Student: A tyrosine on a strand of this target seems to sit at the center of the site, touched by several of the binder's residues. Which protein is it, and what are we starting from?

Target: MMNIEHIKSLSLKDYLANKGYYPVKEYTTYGMYRSPFREESSPSFKVDYRANLWYDFGRGEGGSIIDLVMKLHGCTLSQSIGLLENRVRLALLRRTTLNDR

Starting nanobody: QVQLQESGGGLVQAGGSLRLSCAASGRTSSVKVMGWFRQAPGKEREFVAAIILELGITNYADSVKGRFTISRDNAKNTVYLQMNSLKPEDTAVYYCAASNSGRPRGNYDYWGQGTQVTVSS

Computed backbone of the complex, before any changes:
Amino acid sequence: MMNIEHIKSLSLKDYLANKGYYPVKEYTTYGMYRSPFREESSPSFKVDYRANLWYDFGRGEGGSIIDLVMKLHGCTLSQSIGLLENRVRLALLRRTTLNDR
Amino acid sequence: QVQLQESGGGLVQAGGSLRLSCAASGRTSSVKVMGWFRQAPGKEREFVAAIILELGITNYADSVKGRFTISRDNAKNTVYLQMNSLKPEDTAVYYCAASNSGRPRGNYDYWGQGTQVTVSS
């Protein structure tokens, strides 16, 4: 079982890429995305790569990957941790299976 | 109510630097965003920079990105605007502002009296 600090360290950029979200404008330390919460043309969702935090300037809210999962799925803290733990566990199993072949 | 007190304005030559400070007092626990606006003579007030106090995430106007840096000291309820590579077009009255909303480009609830920044060529 992963602790909360390890879960918070999971890359927001990688998580978003797996969901099909990519930066519209990208800089060394951050990216600007179209918000995963709504349709928009101008990017208003910042991902700070150093802090591994996001902020949606249109909604006036942000946080860690845990907060993002909770808001995207409409779920509790415990449910979000479970979703993130399962994602990591499945990724490790796929890597181990491929390497064993 | 929240009171905002600016300091650090003045006259500087082009290419120079200035640091503005804004100290907040009063009922500051509800403030989510602090930022800076500026107004040059005959122009509308424009957004310069803002910081999300809890998270430290920043937002800048394109005209100042790379030259200005906003920062915070939450223990002192103070934000700073470090202005580098100043140009004559940065000449304006700079206003500190604070918002109970989390939207740096939205409406602000509290405003300072302003501090003059003059950049000479």
């Amino acid at each position: 079982m992963m602790n909360i600090e390890h879960i918070k360290s999971l890359s927001l950029k990688d998580y978003l890429a797996n969901k099909g979200y990519y930066p519209v404008k990208e800089y060394t330390t951050y990216g600007m995305y179209r918000s995963p919460f709504r349709e928009e043309s101008s990017p208003s969702f910042k991902v700070d790569y150093r802090a591994n935090l996001w902020y949606d300037f249109g909604r006036g809210e942000g946080g860690s990957i845990i907060d993002l999962v909770m808001k995207l799925h409409g779920c509790t803290l415990s449910q979000s941790i479970g979703l993130l733990e399962n994602r990591v566990r499945l990724a490790l199993l796929r890597r181990t299976t491929l390497n064993d072949r | 109510q929240v009171q905002l007190q600016e300091s650090g304005g003045g006259l500087v030559q082009a290419g120079g630097s200035l640091r503005l400070s804004c100290a907040a007092s009063g009922r500051t626990s509800s403030v989510k965003v602090m930022g800076w606006f500026r107004q040059a003579p005959g122009k509308e007030r424009e957004f310069v920079a803002a910081i999300i106090l809890e998270l430290g995430i920043t937002n800048y106007a394109d005209s100042v990105k790379g030259r200005f840096t906003i920062s915070r000291d939450n223990a002192k309820n103070t934000v700073y605007l470090q202005m580098n590579s100043l140009k004559p077009e940065d000449t304006a009255v700079y206003y500190c502002a604070a918002s109970n909303s989390g939207r740096p480009r939205g409406n602000y609830d509290y405003w300072g009296q302003g501090t003059q920044v003059t950049v000479s060529s």

Tutor: The target is a CHC2 zinc finger domain-containing protein from Bacteroidales, and the binder is a nanobody. Nobody has made or tested any binder discussed here: the structures are computed, and so is every effect on binding. Numbering runs sequentially along each chain shown.

Your tyrosine is the target's Tyr55. In the starting model, three CDR2 residues of the binder, Ile52, Leu55 and Ile57, rest against it, and the backbone of Gly102 in CDR3 hydrogen-bonds to it. Leu55 also touches the target's Gly62. The target's Phe57 meets the binder's Ile57, Asn59 and Pro104, while the backbone of the binder's Thr58 hydrogen-bonds to the target's Lys46.

Student: The first candidate carries G102F and Y108F, both in CDR3. Is it a stronger binder than the incumbent, the starting design?

Tutor: No, it is predicted to be much weaker, so the incumbent stays. Gly102 offers its backbone hydrogen bond to the target's Tyr55, while Tyr108 has no lasting target contact. With both changed, the model finds no placement it can trust, so any new contacts are unreadable. Perhaps this pose has little room for a side chain at 102, but the pair doesn't separate the two effects.

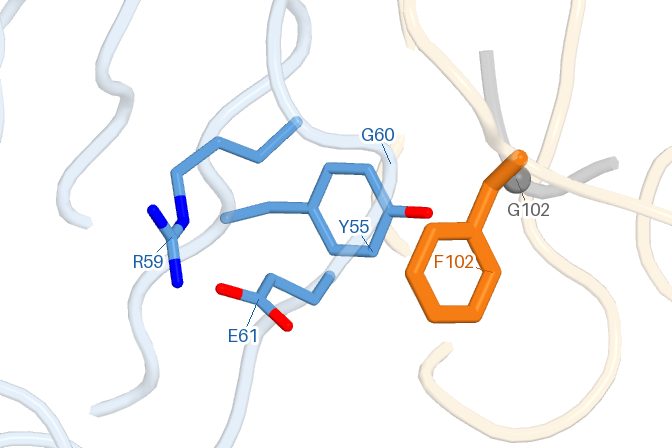
Close-up of G102F laid onto the earlier design's pose, with the old residue gray, the new side chain orange and the target's Tyr55, Arg59, Gly60 and Glu61 blue. Only one of the repeated predictions is pictured each time, with dashes for its possible hydrogen bonds; the text counts only contacts that most of the models share.

Student: Next come I52F and T58M, both in CDR2. How do they affect the binder compared with the incumbent?

Tutor: The candidate probably underperforms it by a wide margin, and neither mutation is kept. Ile52 lies against the target's Tyr55, and Thr58 uses its backbone to hydrogen-bond with the target's Lys46. The altered binder has no reliable predicted pose. Phenylalanine is still greasy but larger and flat, so shape may matter at 52.

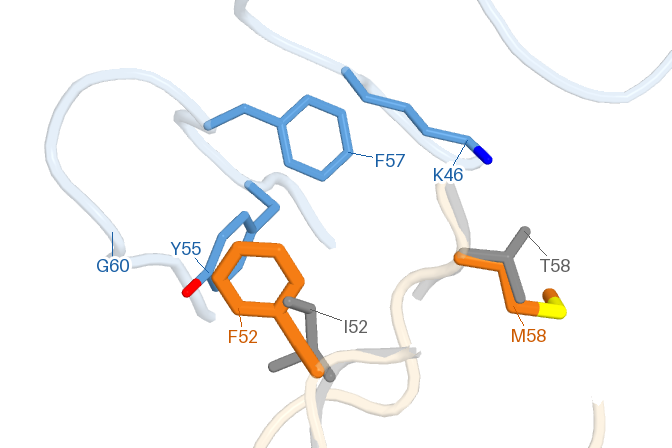
Close-up of I52F and T58M laid onto the earlier design's pose, with the target's Lys46, Tyr55, Phe57 and Gly60.

Student: L55F in CDR2 is paired with G102N in CDR3. Relative to the incumbent, is this a tighter or a looser binder?

Tutor: Looser, by a large predicted margin, and the incumbent is unchanged. Leu55 covers the target's Tyr55 and Gly62, and Gly102 supplies its backbone bond to Tyr55. Neither contact can be traced in the candidate, whose docking is uncertain. The larger ring at 55 may fit poorly, though the asparagine could equally be responsible.

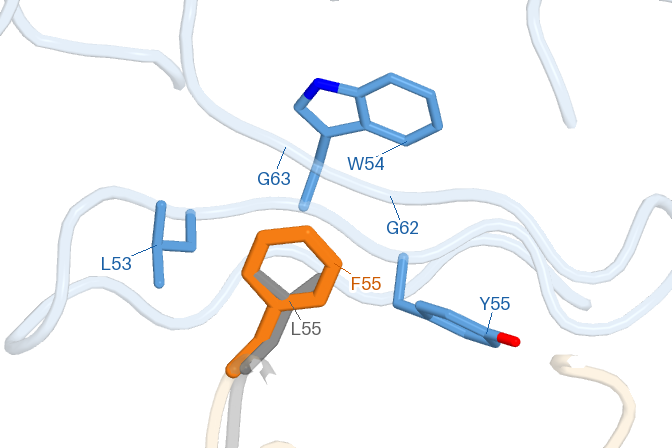
Close-up of L55F, with the target's Leu53, Trp54, Tyr55, Gly62 and Gly63.

Student: What do G102N and R103V, neighbors in CDR3, do to the binder's affinity for the target?

Tutor: They are expected to lower it sharply, so the incumbent holds. Gly102 makes the backbone bond to the target's Tyr55, whereas Arg103 only grazes the stretch from Phe57 to Gly60. The model cannot place the new version with confidence. Valine removes a positive charge, which may matter, but the contacts don't say which mutation does the harm.

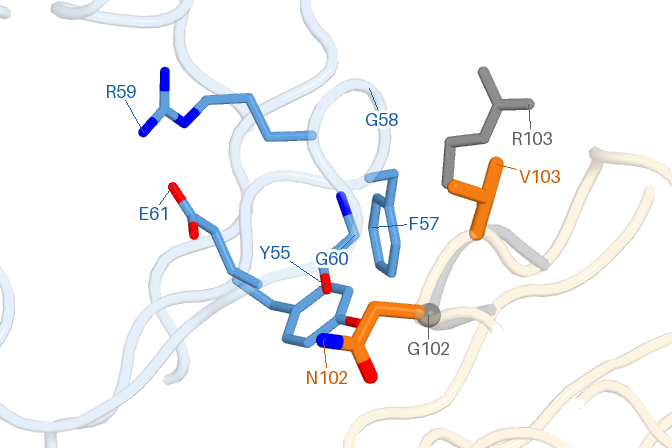
Close-up of G102N and R103V laid onto the earlier design's pose, with the target's Tyr55, Phe57, Gly58, Arg59, Gly60 and Glu61.

Student: The next candidate has I52Y in CDR2 and R103Q in CDR3. Is it stronger than the incumbent?

Tutor: No, much weaker by prediction, and nothing is carried forward. Ile52 sits on the target's Tyr55, and Arg103 has just a glancing contact with the Phe57 to Gly60 stretch. With tyrosine and glutamine in their places, no dependable pose emerges. Tyrosine is bulkier and more polar than isoleucine, a plausible misfit at 52.

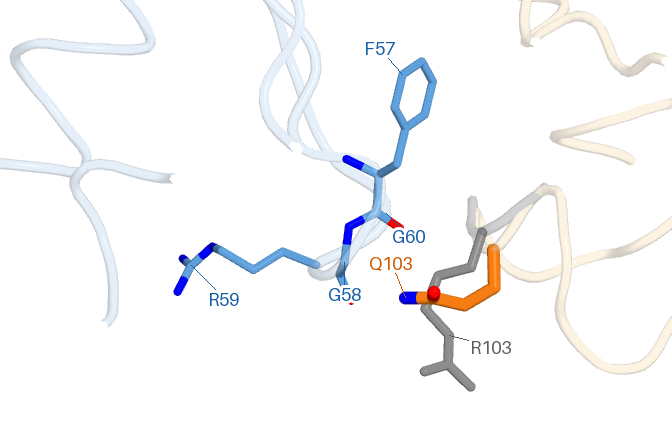
Close-up of R103Q laid onto the earlier design's pose, with the target's Phe57, Gly58, Arg59 and Gly60.

Student: L55V and G102A are both small changes, one in CDR2 and one in CDR3. How does this candidate compare?

Tutor: It probably underperforms the incumbent, again by a lot, so the incumbent remains. The original leucine reaches the target's Tyr55 and Gly62, and the original glycine bonds to Tyr55 through its backbone. The prediction loses its grip on how the new binder sits. Valine is shorter than leucine and may reach less well, but the alanine is a suspect too.

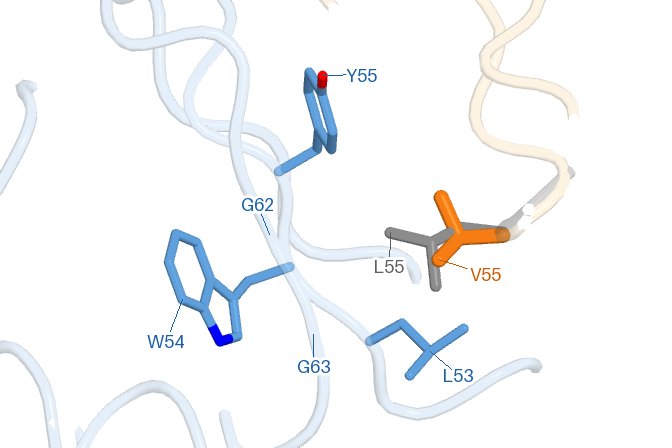
Close-up of L55V laid onto the earlier design's pose, with the target's Leu53, Trp54, Tyr55, Gly62 and Gly63.

Student: I52R puts a charge in CDR2, and R103S takes one out of CDR3. Tighter or looser?

Tutor: Looser, and strongly so in the predictions; the incumbent stays. Ile52 gives the target's Tyr55 a greasy partner, while Arg103 touches its surroundings only lightly. The model offers no trustworthy position for the double mutant. Swapping a greasy side chain for a charged one at 52 is the likelier problem, though that is an inference.

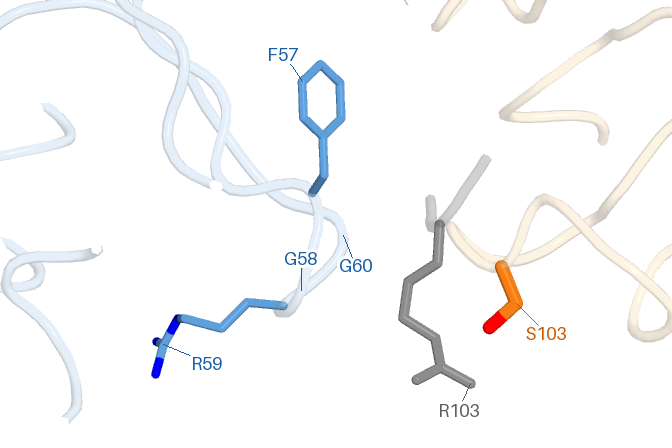
Close-up of R103S laid onto the earlier design's pose, with the target's Phe57, Gly58, Arg59 and Gly60.

Student: I52L and N59M both sit in CDR2. What do they do to the affinity?

Tutor: They lower it, with a large predicted drop, and neither is adopted. Ile52 contacts the target's Tyr55, and Asn59 contacts its Phe57. Afterward, the arrangement is too uncertain to interpret. Leucine has the same size and greasiness as isoleucine but branches differently, so shape may count at 52, unless methionine at 59 is the cause.

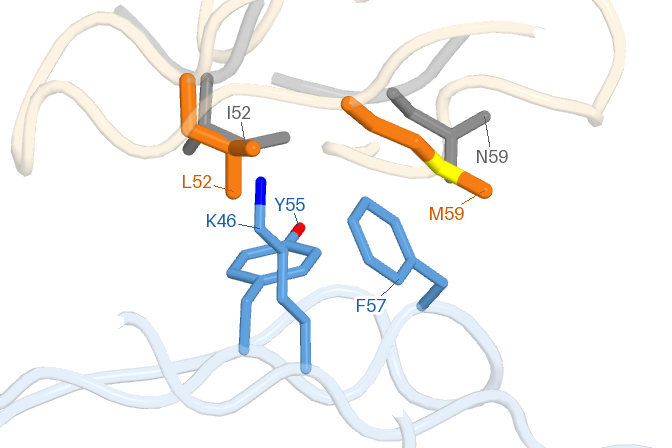
Close-up of I52L and N59M, with the target's Lys46, Tyr55 and Phe57.

Student: I52L returns, now with L55Y, also in CDR2. Is this candidate stronger than the incumbent?

Tutor: No, it is modelled as far weaker, and the incumbent is kept. Both original residues rest on the target's Tyr55, and Leu55 also meets Gly62. The new pair yields no pose worth reading. Tyrosine is much larger than leucine and may not fit at 55, but both partners of Tyr55 changed at once.

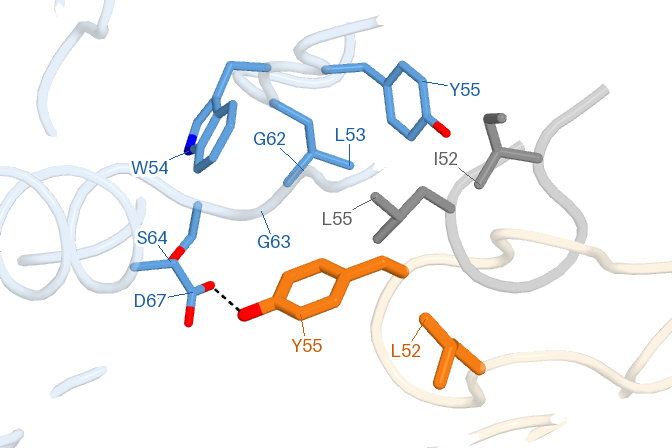
Close-up of I52L and L55Y, with the target's Leu53, Trp54, Tyr55, Gly62, Gly63, Ser64 and Asp67.

Student: V31I and V33I move to CDR1, each adding a little greasy bulk. How do they affect the binder?

Tutor: The candidate probably outperforms the incumbent, by a plain margin, so both mutations are carried forward. Neither position has a lasting target contact before or after. The visible change is elsewhere: the binder's Ile57 now also touches the target's Leu53 and Trp54. The larger side chains may support the loops from within, but the contacts don't show how, or which isoleucine matters.

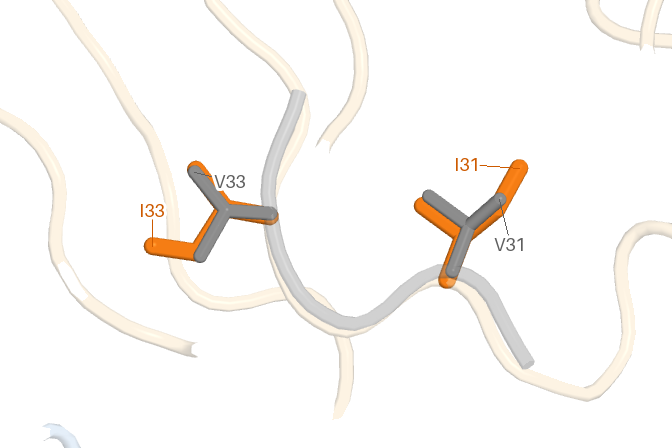
Close-up of V31I and V33I, with no target residue near enough to be drawn.

Student: On that new incumbent, I57L in CDR2 joins G102D in CDR3. Tighter or looser?

Tutor: Looser, by a wide predicted margin, so the CDR1 double mutant remains the incumbent. Its Ile57 touches the target's Leu53, Trp54, Tyr55 and Phe57, and its Gly102 keeps the backbone bond to Tyr55. The candidate's pose is unresolved. Leucine is as greasy as isoleucine but shaped differently, which may matter at so crowded a spot; aspartate's effect can't be separated.

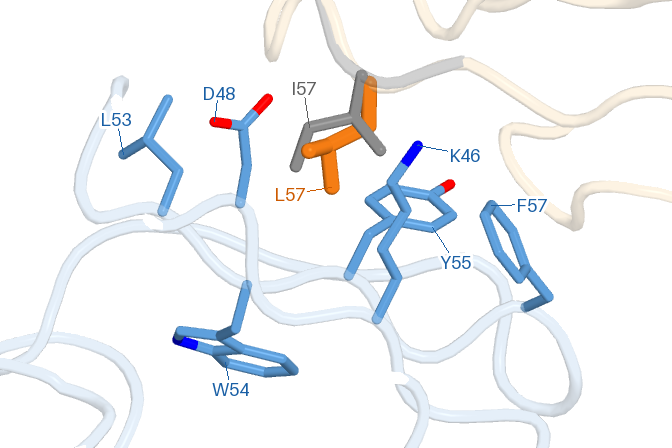
Close-up of I57L laid onto the earlier design's pose, with the target's Lys46, Asp48, Leu53, Trp54, Tyr55 and Phe57.

Student: What do N59R in CDR2 and G102A in CDR3 do to the affinity?

Tutor: They are predicted to lower it greatly, and the incumbent stands. Asn59 lies against the target's Phe57, and Gly102's backbone bonds to Tyr55. No firm placement survives the two changes. Arginine is longer and charged, which may suit the aromatic Phe57 poorly, yet the alanine came along with it.

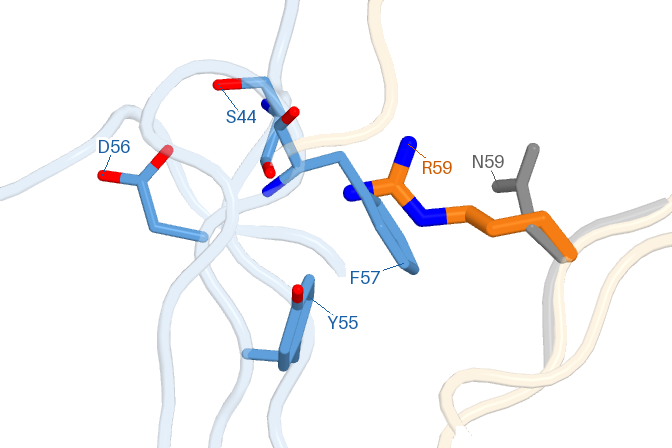
Close-up of N59R laid onto the earlier design's pose, with the target's Ser44, Tyr55, Asp56 and Phe57.

Student: The same two positions now take N59P and G102K. Is the candidate stronger?

Tutor: No, much weaker in the predictions, and neither mutation is retained. The same two contacts are at stake, Asn59 with the target's Phe57 and Gly102's backbone with Tyr55. The model again can't settle on a pose. Proline stiffens the backbone and lysine adds length and charge; either could be disruptive.

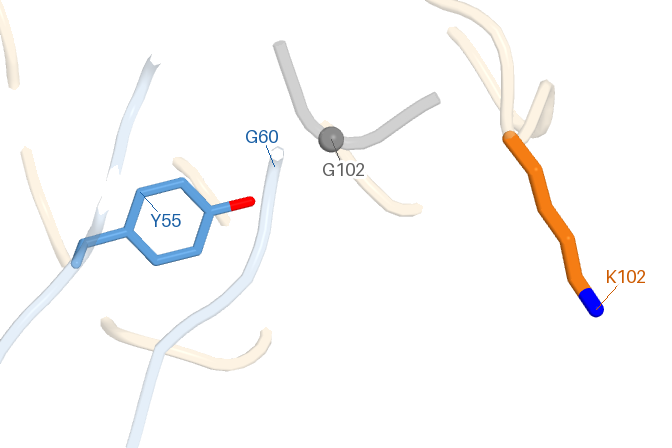
Close-up of G102K laid onto the earlier design's pose, with the target's Tyr55 and Gly60.

Student: Once more at these positions: N59E brings a negative charge, and G102Y a large aromatic ring. How does the candidate compare?

Tutor: It probably outperforms the incumbent by a large margin and replaces it, carrying both mutations forward on top of the CDR1 pair. Glu59 loses the contact with the target's Phe57. Tyr102 gives up the backbone bond to Tyr55 but lies against Leu53, Gly62 and Gly63, with a backbone-to-backbone hydrogen bond to Gly62.

The whole pose shifts. The binder's Glu54 now meets the target's Leu53, Arg103 meets Glu61, and Leu55 trades Tyr55, Gly62 and Gly63 for Asp48. The ring's broad greasy surface is a plausible help, but the two mutations arrived together.

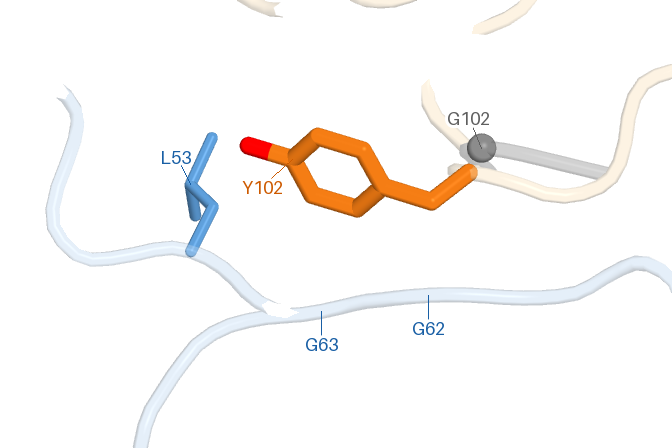
Close-up of G102Y, with the old binder laid onto the new pose and the target's Leu53, Gly62 and Gly63.

Student: From this incumbent, I57Y changes CDR2 and Y102H changes CDR3. Tighter or looser?

Tutor: Looser, with a large predicted loss, so the incumbent is unchanged. Ile57 now rests on the target's Tyr55 and Phe57, and Tyr102 covers Leu53, Gly62 and Gly63. The double mutant has no credible pose. Histidine is smaller and more polar than tyrosine, so it may cover Leu53 less well, but I57Y may also be to blame.

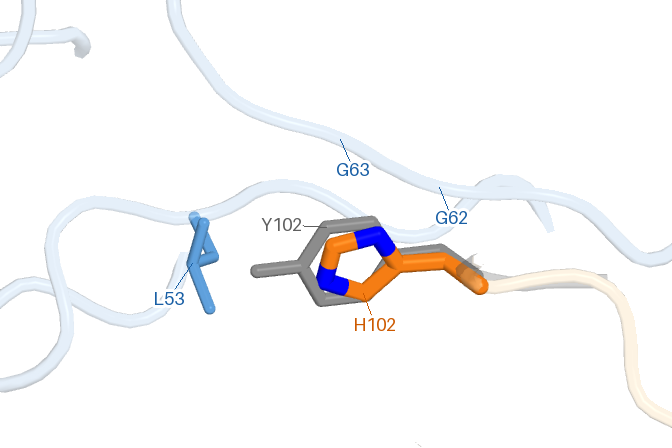
Close-up of Y102H laid onto the earlier design's pose, with the target's Leu53, Gly62 and Gly63.

Student: L55K and I57M are both in CDR2. What happens to the affinity?

Tutor: It is expected to fall steeply, and the incumbent stays. Leu55 touches the target's Asp48 and Leu53, and Ile57 touches Tyr55 and Phe57. Lysine could in principle attract Asp48, yet no confident arrangement appears. Putting a charge beside greasy Leu53 may cost more than it gains, with methionine's share unknown.

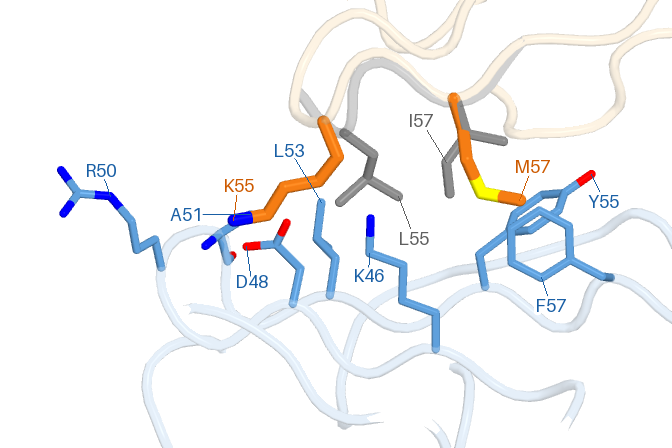
Close-up of L55K and I57M laid onto the earlier design's pose, with the target's Lys46, Asp48, Arg50, Ala51, Leu53, Tyr55 and Phe57.

Student: E54S in CDR2 comes with Y102L in CDR3. Is this stronger than the incumbent?

Tutor: No, far weaker by prediction, and neither is kept. Glu54 lies against the target's Leu53, as does Tyr102, which also covers Gly62 and Gly63. Those contacts can't be followed into the candidate. Leucine is greasy but lacks an aromatic ring, which may be what 102 needs; the serine leaves that unproven.

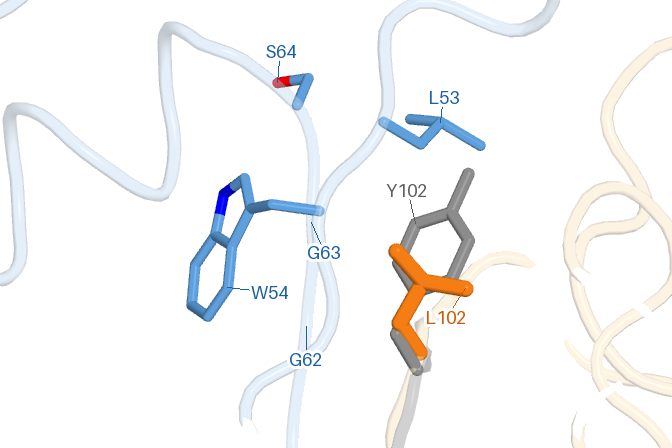
Close-up of Y102L, with the target's Leu53, Trp54, Gly62, Gly63 and Ser64.

Student: Y102F only removes a hydroxyl, and R103K swaps one positive charge for another. How do these CDR3 mutations compare?

Tutor: The candidate probably matches the incumbent, which therefore stays, with Tyr102 and Arg103 intact. Phe102 keeps the contacts with the target's Leu53, Gly62 and Gly63 and the backbone bond to Gly62. Lys103 still touches Glu61 and gains a salt bridge with it, without a predicted benefit overall. The ring seems to matter more than its hydroxyl.

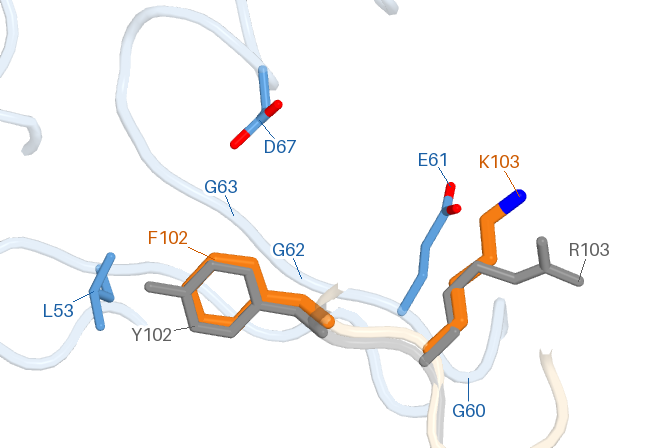
Close-up of Y102F and R103K, with the target's Leu53, Gly60, Glu61, Gly62, Gly63 and Asp67.

Student: Y102F again, this time with I52W in CDR2. Tighter or looser?

Tutor: Looser, by a large predicted margin, and the incumbent holds. Ile52 sits on the target's Tyr55, and Tyr102 on Leu53, Gly62 and Gly63. This time the pose dissolves. Since Y102F was tolerated beside R103K, the oversized tryptophan at 52 is the likelier cause.

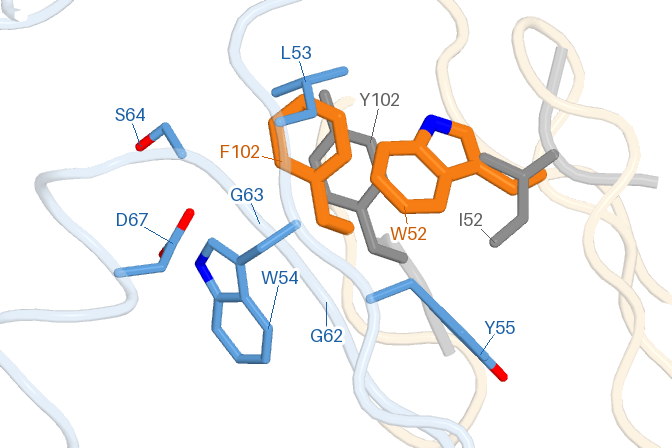
Close-up of I52W and Y102F, with the target's Leu53, Trp54, Tyr55, Gly62, Gly63, Ser64 and Asp67.

Student: So which design finishes as the best?

Tutor: The one with V31I, V33I, N59E and G102Y, predicted to be far better than the start, through an interface modelled with moderate confidence.

Final design: QVQLQESGGGLVQAGGSLRLSCAASGRTSSIKIMGWFRQAPGKEREFVAAIILELGITEYADSVKGRFTISRDNAKNTVYLQMNSLKPEDTAVYYCAASNSYRPRGNYDYWGQGTQVTVSS

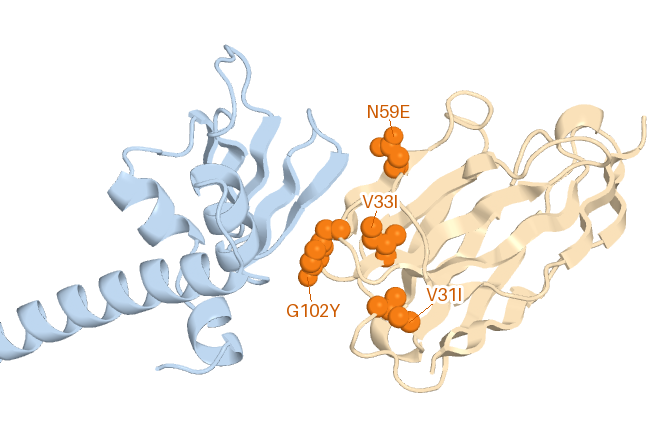
The whole final complex, with the target pale blue, the binder pale orange and the side chains that differ from the start as orange spheres.

Student: What does this target want from a binder, then?

Tutor: The predictions favor a greasy CDR2 surface over the target's Tyr55, Phe57 and Leu53. Keep isoleucine at 52 and 57: every replacement tried fared far worse, even leucine, though always with a second mutation. Keep leucine at 55, where larger, shorter and charged side chains all came out badly, with the same caveat.

At 102, they favor an aromatic ring against the target's Leu53, Gly62 and Gly63, but only in the shifted pose. Tyrosine arrived with N59E, and phenylalanine failed in the original pose, yet held up later beside R103K. Avoid histidine or leucine there, with less certainty, since each had a partner. At 103, a positive charge near the target's Glu61 looks sensible: lysine matched arginine, while uncharged replacements appeared only in failing pairs.

At 59, glutamate is acceptable in the final setting, although it makes no lasting contact; its own contribution is unknown. The CDR1 isoleucines are worth keeping too, a reminder that a residue can help without touching the target.